The target is a JAB domain-containing protein: MFFKNKKFERKVLLDKSVLDSIVTFCKMKHPNEGILILKGKSKNGQIKIDGLAIPPFNFTGPTFAGFPHSFLPFDNSYIGVVHSHPSGSAEPSVTDLNNFFGLVSLIIQSPYDDDSIFAWDSSGNTIPLSINDENETEKN

The starting minibinder is: DEKALELMYEFLVKVFVKQFGEPTEEQKEKIRKAAKAAQKDNGIFEFSGDPKKMIKEIDKMEKQ

A model of the two together, with the target as the first chain:
Amino acid sequence: MFFKNKKFERKVLLDKSVLDSIVTFCKMKHPNEGILILKGKSKNGQIKIDGLAIPPFNFTGPTFAGFPHSFLPFDNSYIGVVHSHPSGSAEPSVTDLNNFFGLVSLIIQSPYDDDSIFAWDSSGNTIPLSINDENETEKN
Amino acid sequence: DEKALELMYEFLVKVFVKQFGEPTEEQKEKIRKAAKAAQKDNGIFEFSGDPKKMIKEIDKMEKQ
């Protein structure tokens, strides 16, 4: 038996352009770890990621534990963090989970492609991740 | 510092190329100014993954 809200299915929707930017950043930082802040929205168990915030490049030690939360302005759109594992699997460490920020953590591993990125909750469980190859249509 | 600025600039140019093709020299200068502005602020540089909005976001950051 698993505890699941049958009204809501959890998932993460990541815009393709955001994924491409994450991949680009991680390749440029390789073999060092890259870390980016995820911008987006959460509603009814769905997390939509449509933007990024880049922390200062002089920040070294880019694990979640090394990311000072005081850099984050008060902005509800900062919904999580993505970081890279240049030489390891895309699984969160105990330290990553102890310093979890937001609603979702994305971890991408070398070689930094569409099949090397995974989403995790604060308990270290995976969240289904889908890549949105089209932007949302907005009534502008 | 100078290495951080260069990395930020290179990253933004590569994202731009992927979405719009090679930037003009005027567009490169805007990207360079946006990277400098981000480094002078609290060090956080925001952009959406929306290619339709990327040019506006670069202009907005340069003005900050």
């Amino acid at each position: 038996m698993f505890f699941k809200n049958k009204k809501f299915e959890r998932k993460v929707l990541l815009d393709k352009s955001v994924l491409d930017s994450i991949v680009t950043f991680c390749k440029m930082k390789h073999p060092n770890e890259g870390i980016l802040i995820l911008k987006g929205k959460s509603k009814n168990g769905q997390i939509k990621i449509d933007g990024l915030a880049i922390p200062p490049f002089n920040f070294t030690g880019p694990t979640f534990a090394g990311f000072p939360h005081s850099f984050l302005p008060f902005d509800n759109s900062y919904i999580g963090v993505v970081h890279s594992h240049p030489s390891g699997s895309a699984e969160p460490s105990v330290t990553d989970l102890n310093n979890f920020f937001g609603l979702v953590s994305l971890i991408i591993q070398s070689p930094y492609d569409d099949d090397s990125i995974f989403a995790w909750d604060s308990s270290g469980n995976t969240i289904p991740l889908s890549i949105n190859d089209e932007n949302e249509t907005e009534k502008n | 510092d100078e290495k951080a600025l260069e990395l930020m600039y290179e990253f933004l140019v590569k994202v731009f190329v992927k979405q719009f093709g090679e930037p003009t020299e005027e567009q490169k200068e805007k990207i360079r100014k946006a990277a400098k502005a981000a480094q002078k602020d609290n060090g956080i540089f925001e952009f959406s993954g929306d290619p339709k909005k990327m040019i506006k976001e670069i202009d907005k950051m340069e003005k900050q």

All structures and binding outcomes described here are computed predictions, and none comes from an experiment.

Step 1 applies E10G+E46K to the starting binder, and predicted affinity falls sharply. Beforehand, binder E10 rests against target M28, while binder E46 forms a salt bridge with target K39 and a hydrogen bond with target Y78. The variant has no reliable bound structure. A lysine facing K39 may be repelled, and glycine may loosen the binder's first helix, but the two effects cannot be separated. The starting binder remains the parent sequence, the best design so far, on which each step builds.

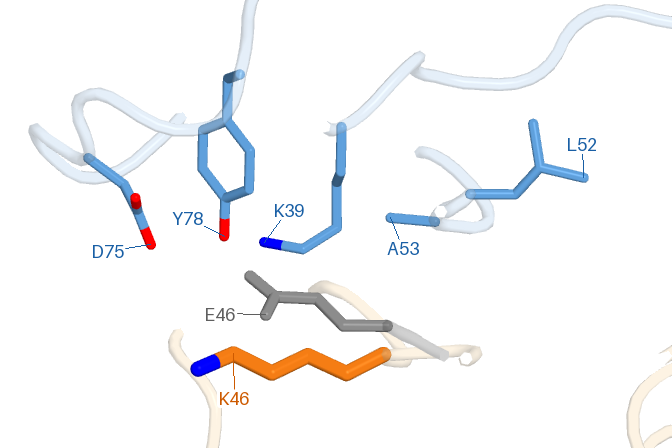
Binder E46K near target K39, D75 and Y78, with the old side chain in gray, the new one in orange and target residues in blue. Throughout, dashed lines are the polar contacts of just the one model drawn; the discussion ignores those that don't recur across predictions.

Step 2 is K18Q+N42V+F45V, and predicted affinity is lower. In the parent sequence, K18 pairs with target D20, N42 only grazes the target, and F45 holds target I54 through packing and a backbone hydrogen bond. The variant cannot be placed with confidence. Losing the charge or the ring could be responsible, and all three substitutions are dropped.

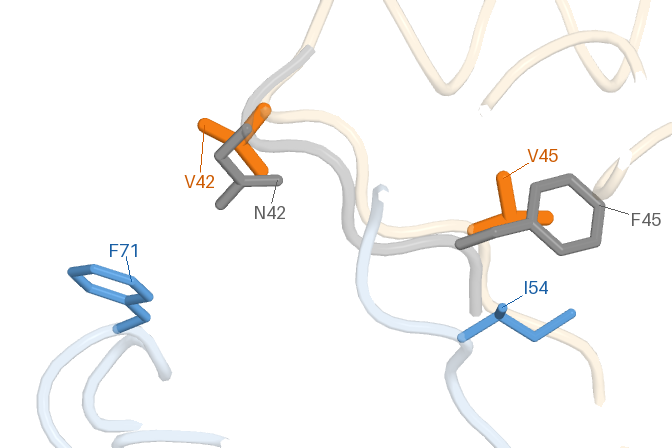
Binder F45V and N42V with target I54 and F71.

With K18R in step 3, predicted affinity rises greatly. The lysine's salt bridge to target D20 gives way to hydrogen bonds with the D20 backbone and with target S21 and T24. Arginine can donate hydrogen bonds in several directions, which probably suits this polar stretch of target helix. Elsewhere, binder L7 gains target F25 and the backbone of binder G49 bonds to target S21, although binder F47 loses some packing. K18R is carried forward.

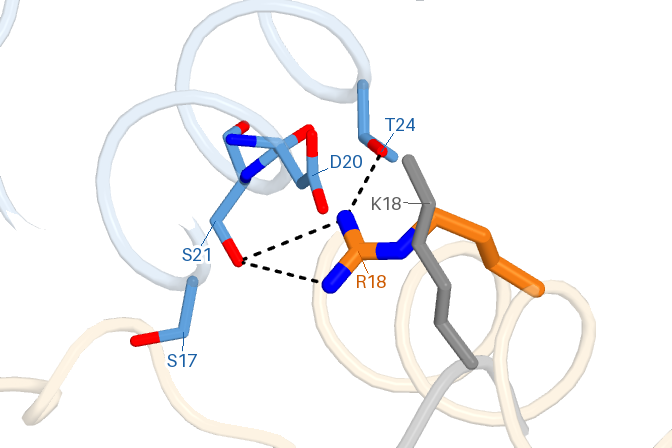
Binder K18R beside target S17, D20, S21 and T24.

Step 4, L7F, leaves predicted affinity about the same. Both side chains reach from the binder's first helix to target F25 and M28, and the ring trades target N58 for K29. Either hydrophobic residue seems adequate here, and the parent sequence keeps L7.

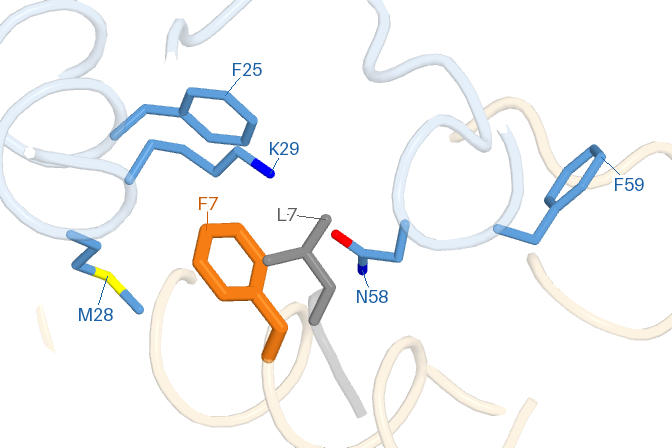
Binder L7F among target F25, M28, K29 and N58.

Step 5 makes I44G, and predicted affinity is much lower. I44 lies in the loop before the binder's strand and leans on target P73; with glycine, no dependable binding mode emerges. Removing the side chain probably costs hydrophobic packing and makes the loop more flexible. I44 stays.

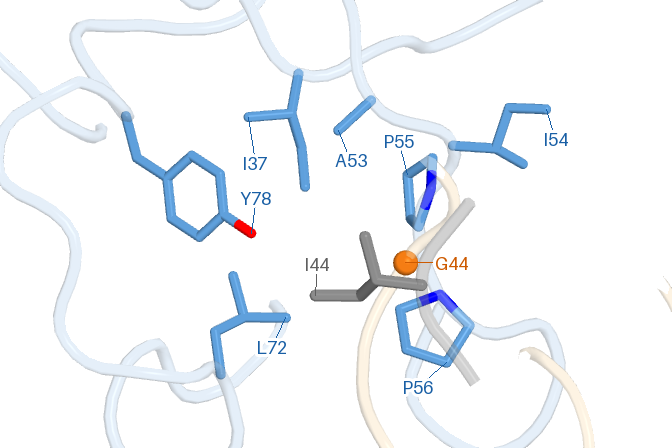
Binder I44G with target I37, P55, P56, L72 and Y78.

In step 6, E10R, predicted affinity falls steeply. Glutamate and arginine both touch target M28 from the first helix. Binder G49 loses its hydrogen bond to target S21, but binder F47 gains packing, so the contacts do not readily explain so large a loss. E10 is retained.

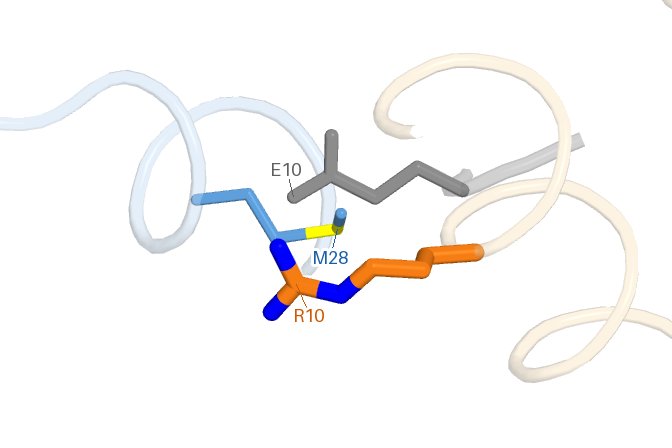
Binder E10R next to target M28.

Step 7 combines F20Y+I44F, and predicted affinity is higher. Binder position 20 makes no lasting target contact with either residue. At position 44, the side chain moves from target P73 to P55 and P56, while binder V15 picks up target S21. Aromatic rings pack well against prolines, which offers a plausible explanation, although neither substitution is tested alone. Both enter the parent sequence.

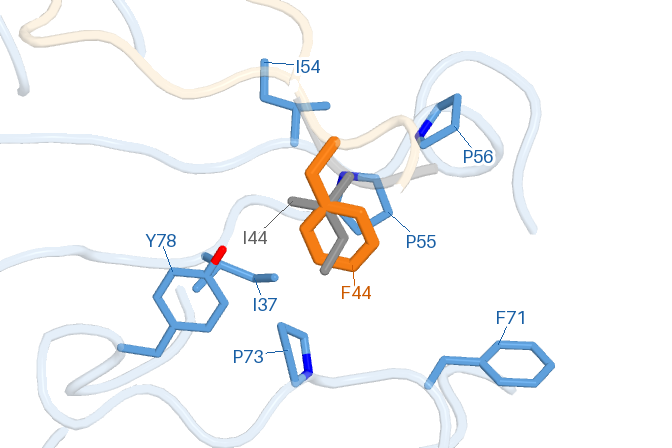
Binder I44F among target P55, P56, P73 and Y78.

Step 8, R18N+Q19K+F44V, gives a far lower predicted affinity. In the current parent sequence, R18 forms salt bridges with target D20 and D114, and Q19 hydrogen-bonds to D20. After the change, N18 has no stable partner, K19 merely brushes target S17, and V44 makes only glancing contacts in place of the proline packing. A polar anchor and a hydrophobic one appear to weaken together, and the variant is set aside.

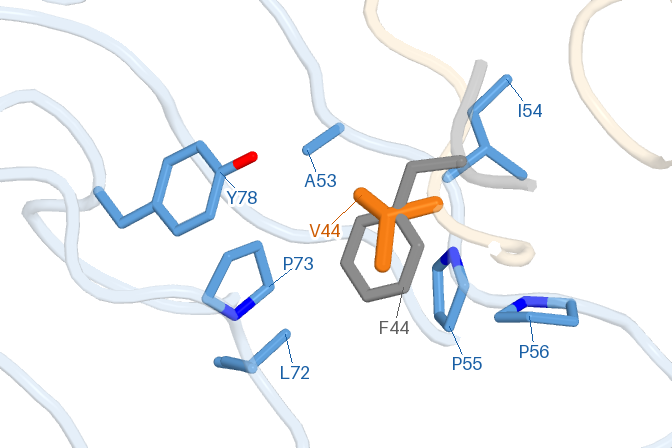
Binder F44V with target A53, P55, P56 and P73.

Step 9 introduces F44A+F45M+S48T, and predicted affinity falls a long way. Beforehand, binder F44 and F45 together cover target P55, P56 and F59, and binder S48 has a backbone hydrogen bond to target S17. The variant's placement is uncertain. Removing two adjacent rings is a likely cause, though S48T may contribute. The parent sequence stands.

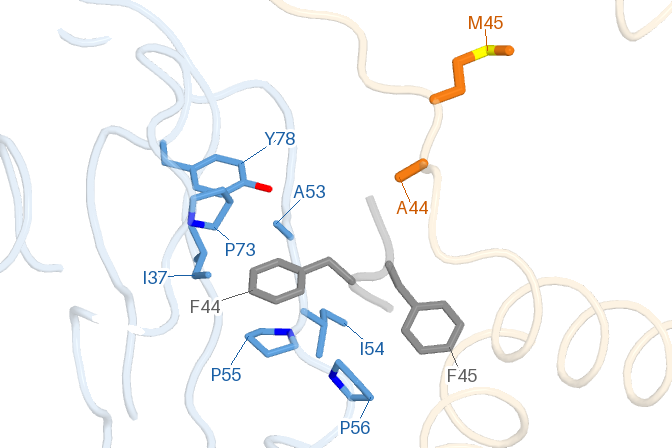
Binder F44A and F45M, overlaid on the parent's pose, near target I54, P55 and P56.

Step 10 is R18L alone, and predicted affinity is much lower. Leucine cannot reproduce the salt bridges to target D20 and D114, and the modelled complex becomes unreliable. This suggests that the site needs arginine's charge and hydrogen bonding, for which hydrophobic bulk is a poor replacement. R18 stays.

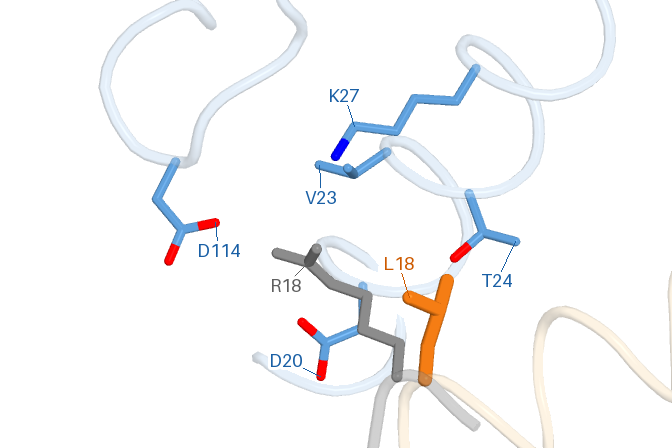
Binder R18L, overlaid on the parent's pose, with target D20, V23, K27 and D114.

After L7R in step 11, predicted affinity is essentially unchanged. The leucine now lies against target F59, whereas the arginine meets target F57. Arginine's long hydrocarbon stem may supply comparable packing, so this helix position seems tolerant. The substitution is not kept.

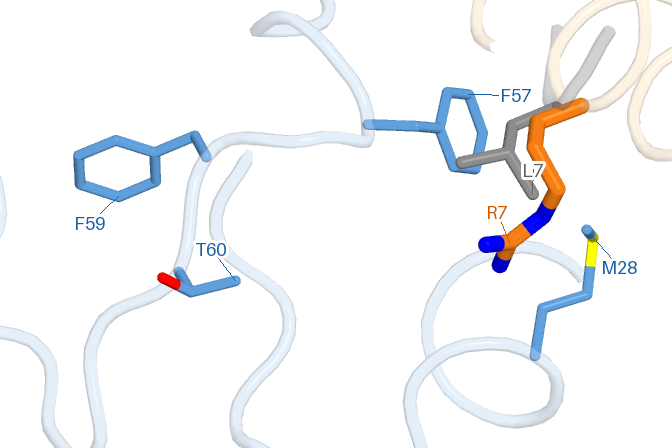
Binder L7R near target M28, F57 and F59.

Step 12 pairs R18A+F45D, and predicted affinity falls heavily. Alanine removes the group that pairs with target D20 and D114, while aspartate puts a charge where binder F45 meets the nonpolar target P56 and F59. Either could account for the loss, and there is no trustworthy structure of the variant to consult. Both are discarded.

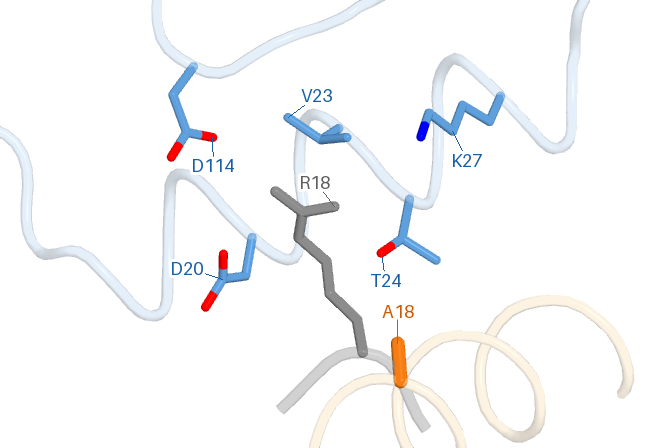
Binder R18A, overlaid on the parent's pose, with target D20, V23 and D114.

Step 13 brings L7F+F11L+K14R, and predicted affinity rises. All three sit along one face of the binder's first helix. F7 keeps target F59 and adds F25, M28 and K29. The smaller L11 retains target T24, F25 and M28 but gives up S21 and I54. R14 settles against target T24 and M28, where lysine only skims T24. Since L7F alone is neutral in an earlier parent sequence, the gain may come from the other two substitutions or from how the three fit together. All are carried forward.

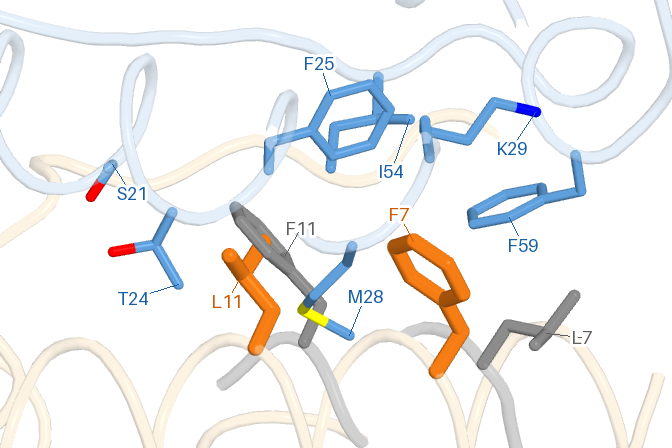
Binder F11L and L7F against target T24, F25, M28, K29 and F59.

With M8I+F45L in step 14, predicted affinity is lower. In the binder's helix, I8 sits more firmly on target I54 than methionine does. In its strand, L45 preserves both the backbone hydrogen bond to I54 and the contact with target F59. These contacts leave the decline unexplained, and the pair is dropped.

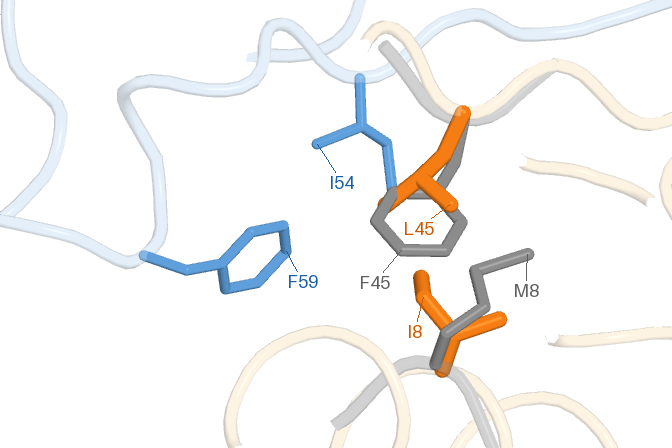
Binder F45L and M8I beside target I54 and F59.

Step 15 is A4I+F45L, and predicted affinity holds roughly level. Binder position 4, in the first helix, shifts from target F59 to P56. Binder L45 keeps its backbone hydrogen bond and leans on target I54 instead of F59. Leucine thus seems tolerable here, which points toward M8I in the previous step, unless A4I is offsetting a cost of F45L. Neither is adopted.

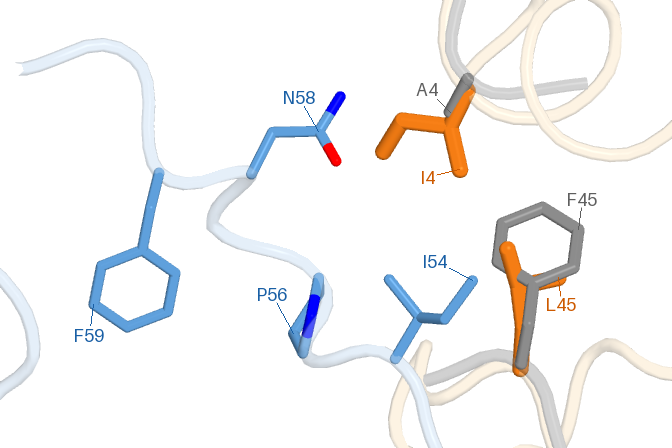
Binder F45L and A4I with target I54, P56 and F59.

Step 16, N42L, makes no appreciable difference to predicted affinity. In this binder loop, asparagine lightly touches target P56 and P73, and leucine lightly touches only P56. The position is probably too peripheral for added hydrophobicity to help, and N42 stays.

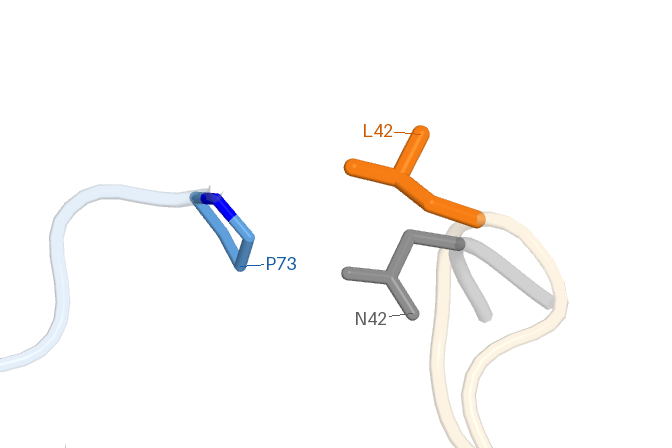
Binder N42L near target P73.

In step 17, D41N, predicted affinity is again about the same. Neither residue at this binder loop position makes a persistent target contact, so the charge appears to matter little. The parent sequence is unchanged.

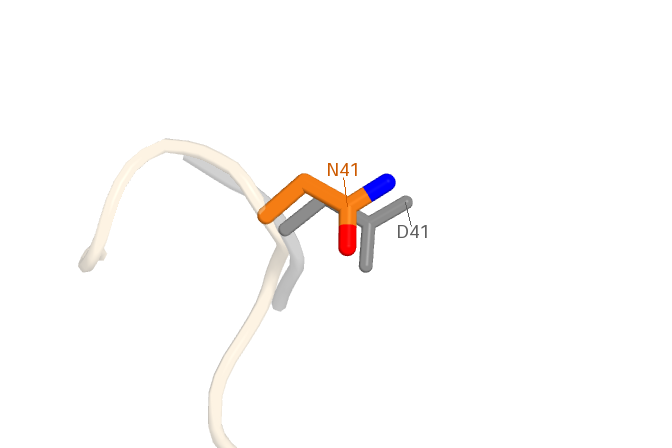
Binder D41N, with no target residue close enough to be drawn.

The best design is the one from step 13. It carries L7F+F11L+K14R+K18R+F20Y+I44F, its modelled interface is confident, and its predicted affinity is far higher than that of the starting binder.

Its sequence is: DEKALEFMYELLVRVFVRQYGEPTEEQKEKIRKAAKAAQKDNGFFEFSGDPKKMIKEIDKMEKQ

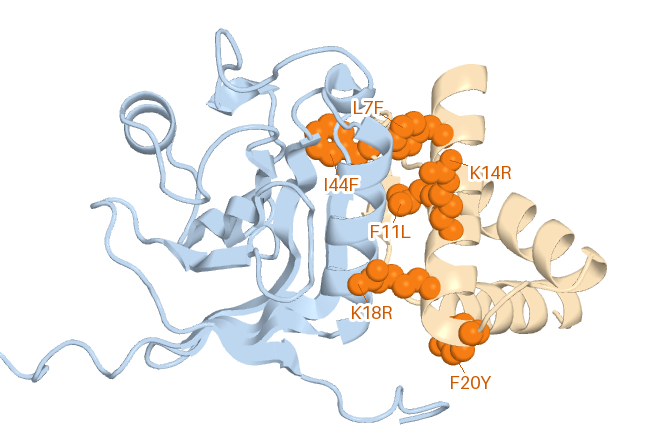
The whole final complex, with the target in pale blue, the binder in pale orange and side chains that differ from the start as orange spheres.

For this target, the predictions favor a binder that engages through both a helix and a short strand. On the helix, they favor arginine at 18, facing target D20 and D114, with Q19 hydrogen-bonding alongside. The combination of binder F7, L11 and R14 suits the surface around target T24, F25 and M28, although position 7 accepts several side chains. In the loop, a large hydrophobic residue at 44, phenylalanine in the best design, covers target P55 and P56. On the strand, binder F45 and F47 pair their backbones with target I54 and L52 and add nonpolar packing, while binder E46 complements target K39.

The predictions argue most directly against leucine at binder position 18, glycine at 44 and arginine in place of E10. On the weaker evidence of combined substitutions, they also disfavor other replacements of R18, small side chains at 44, a charge at 45 and charge reversal at 46. The changes tried at peripheral positions 41 and 42 offer no predicted gain.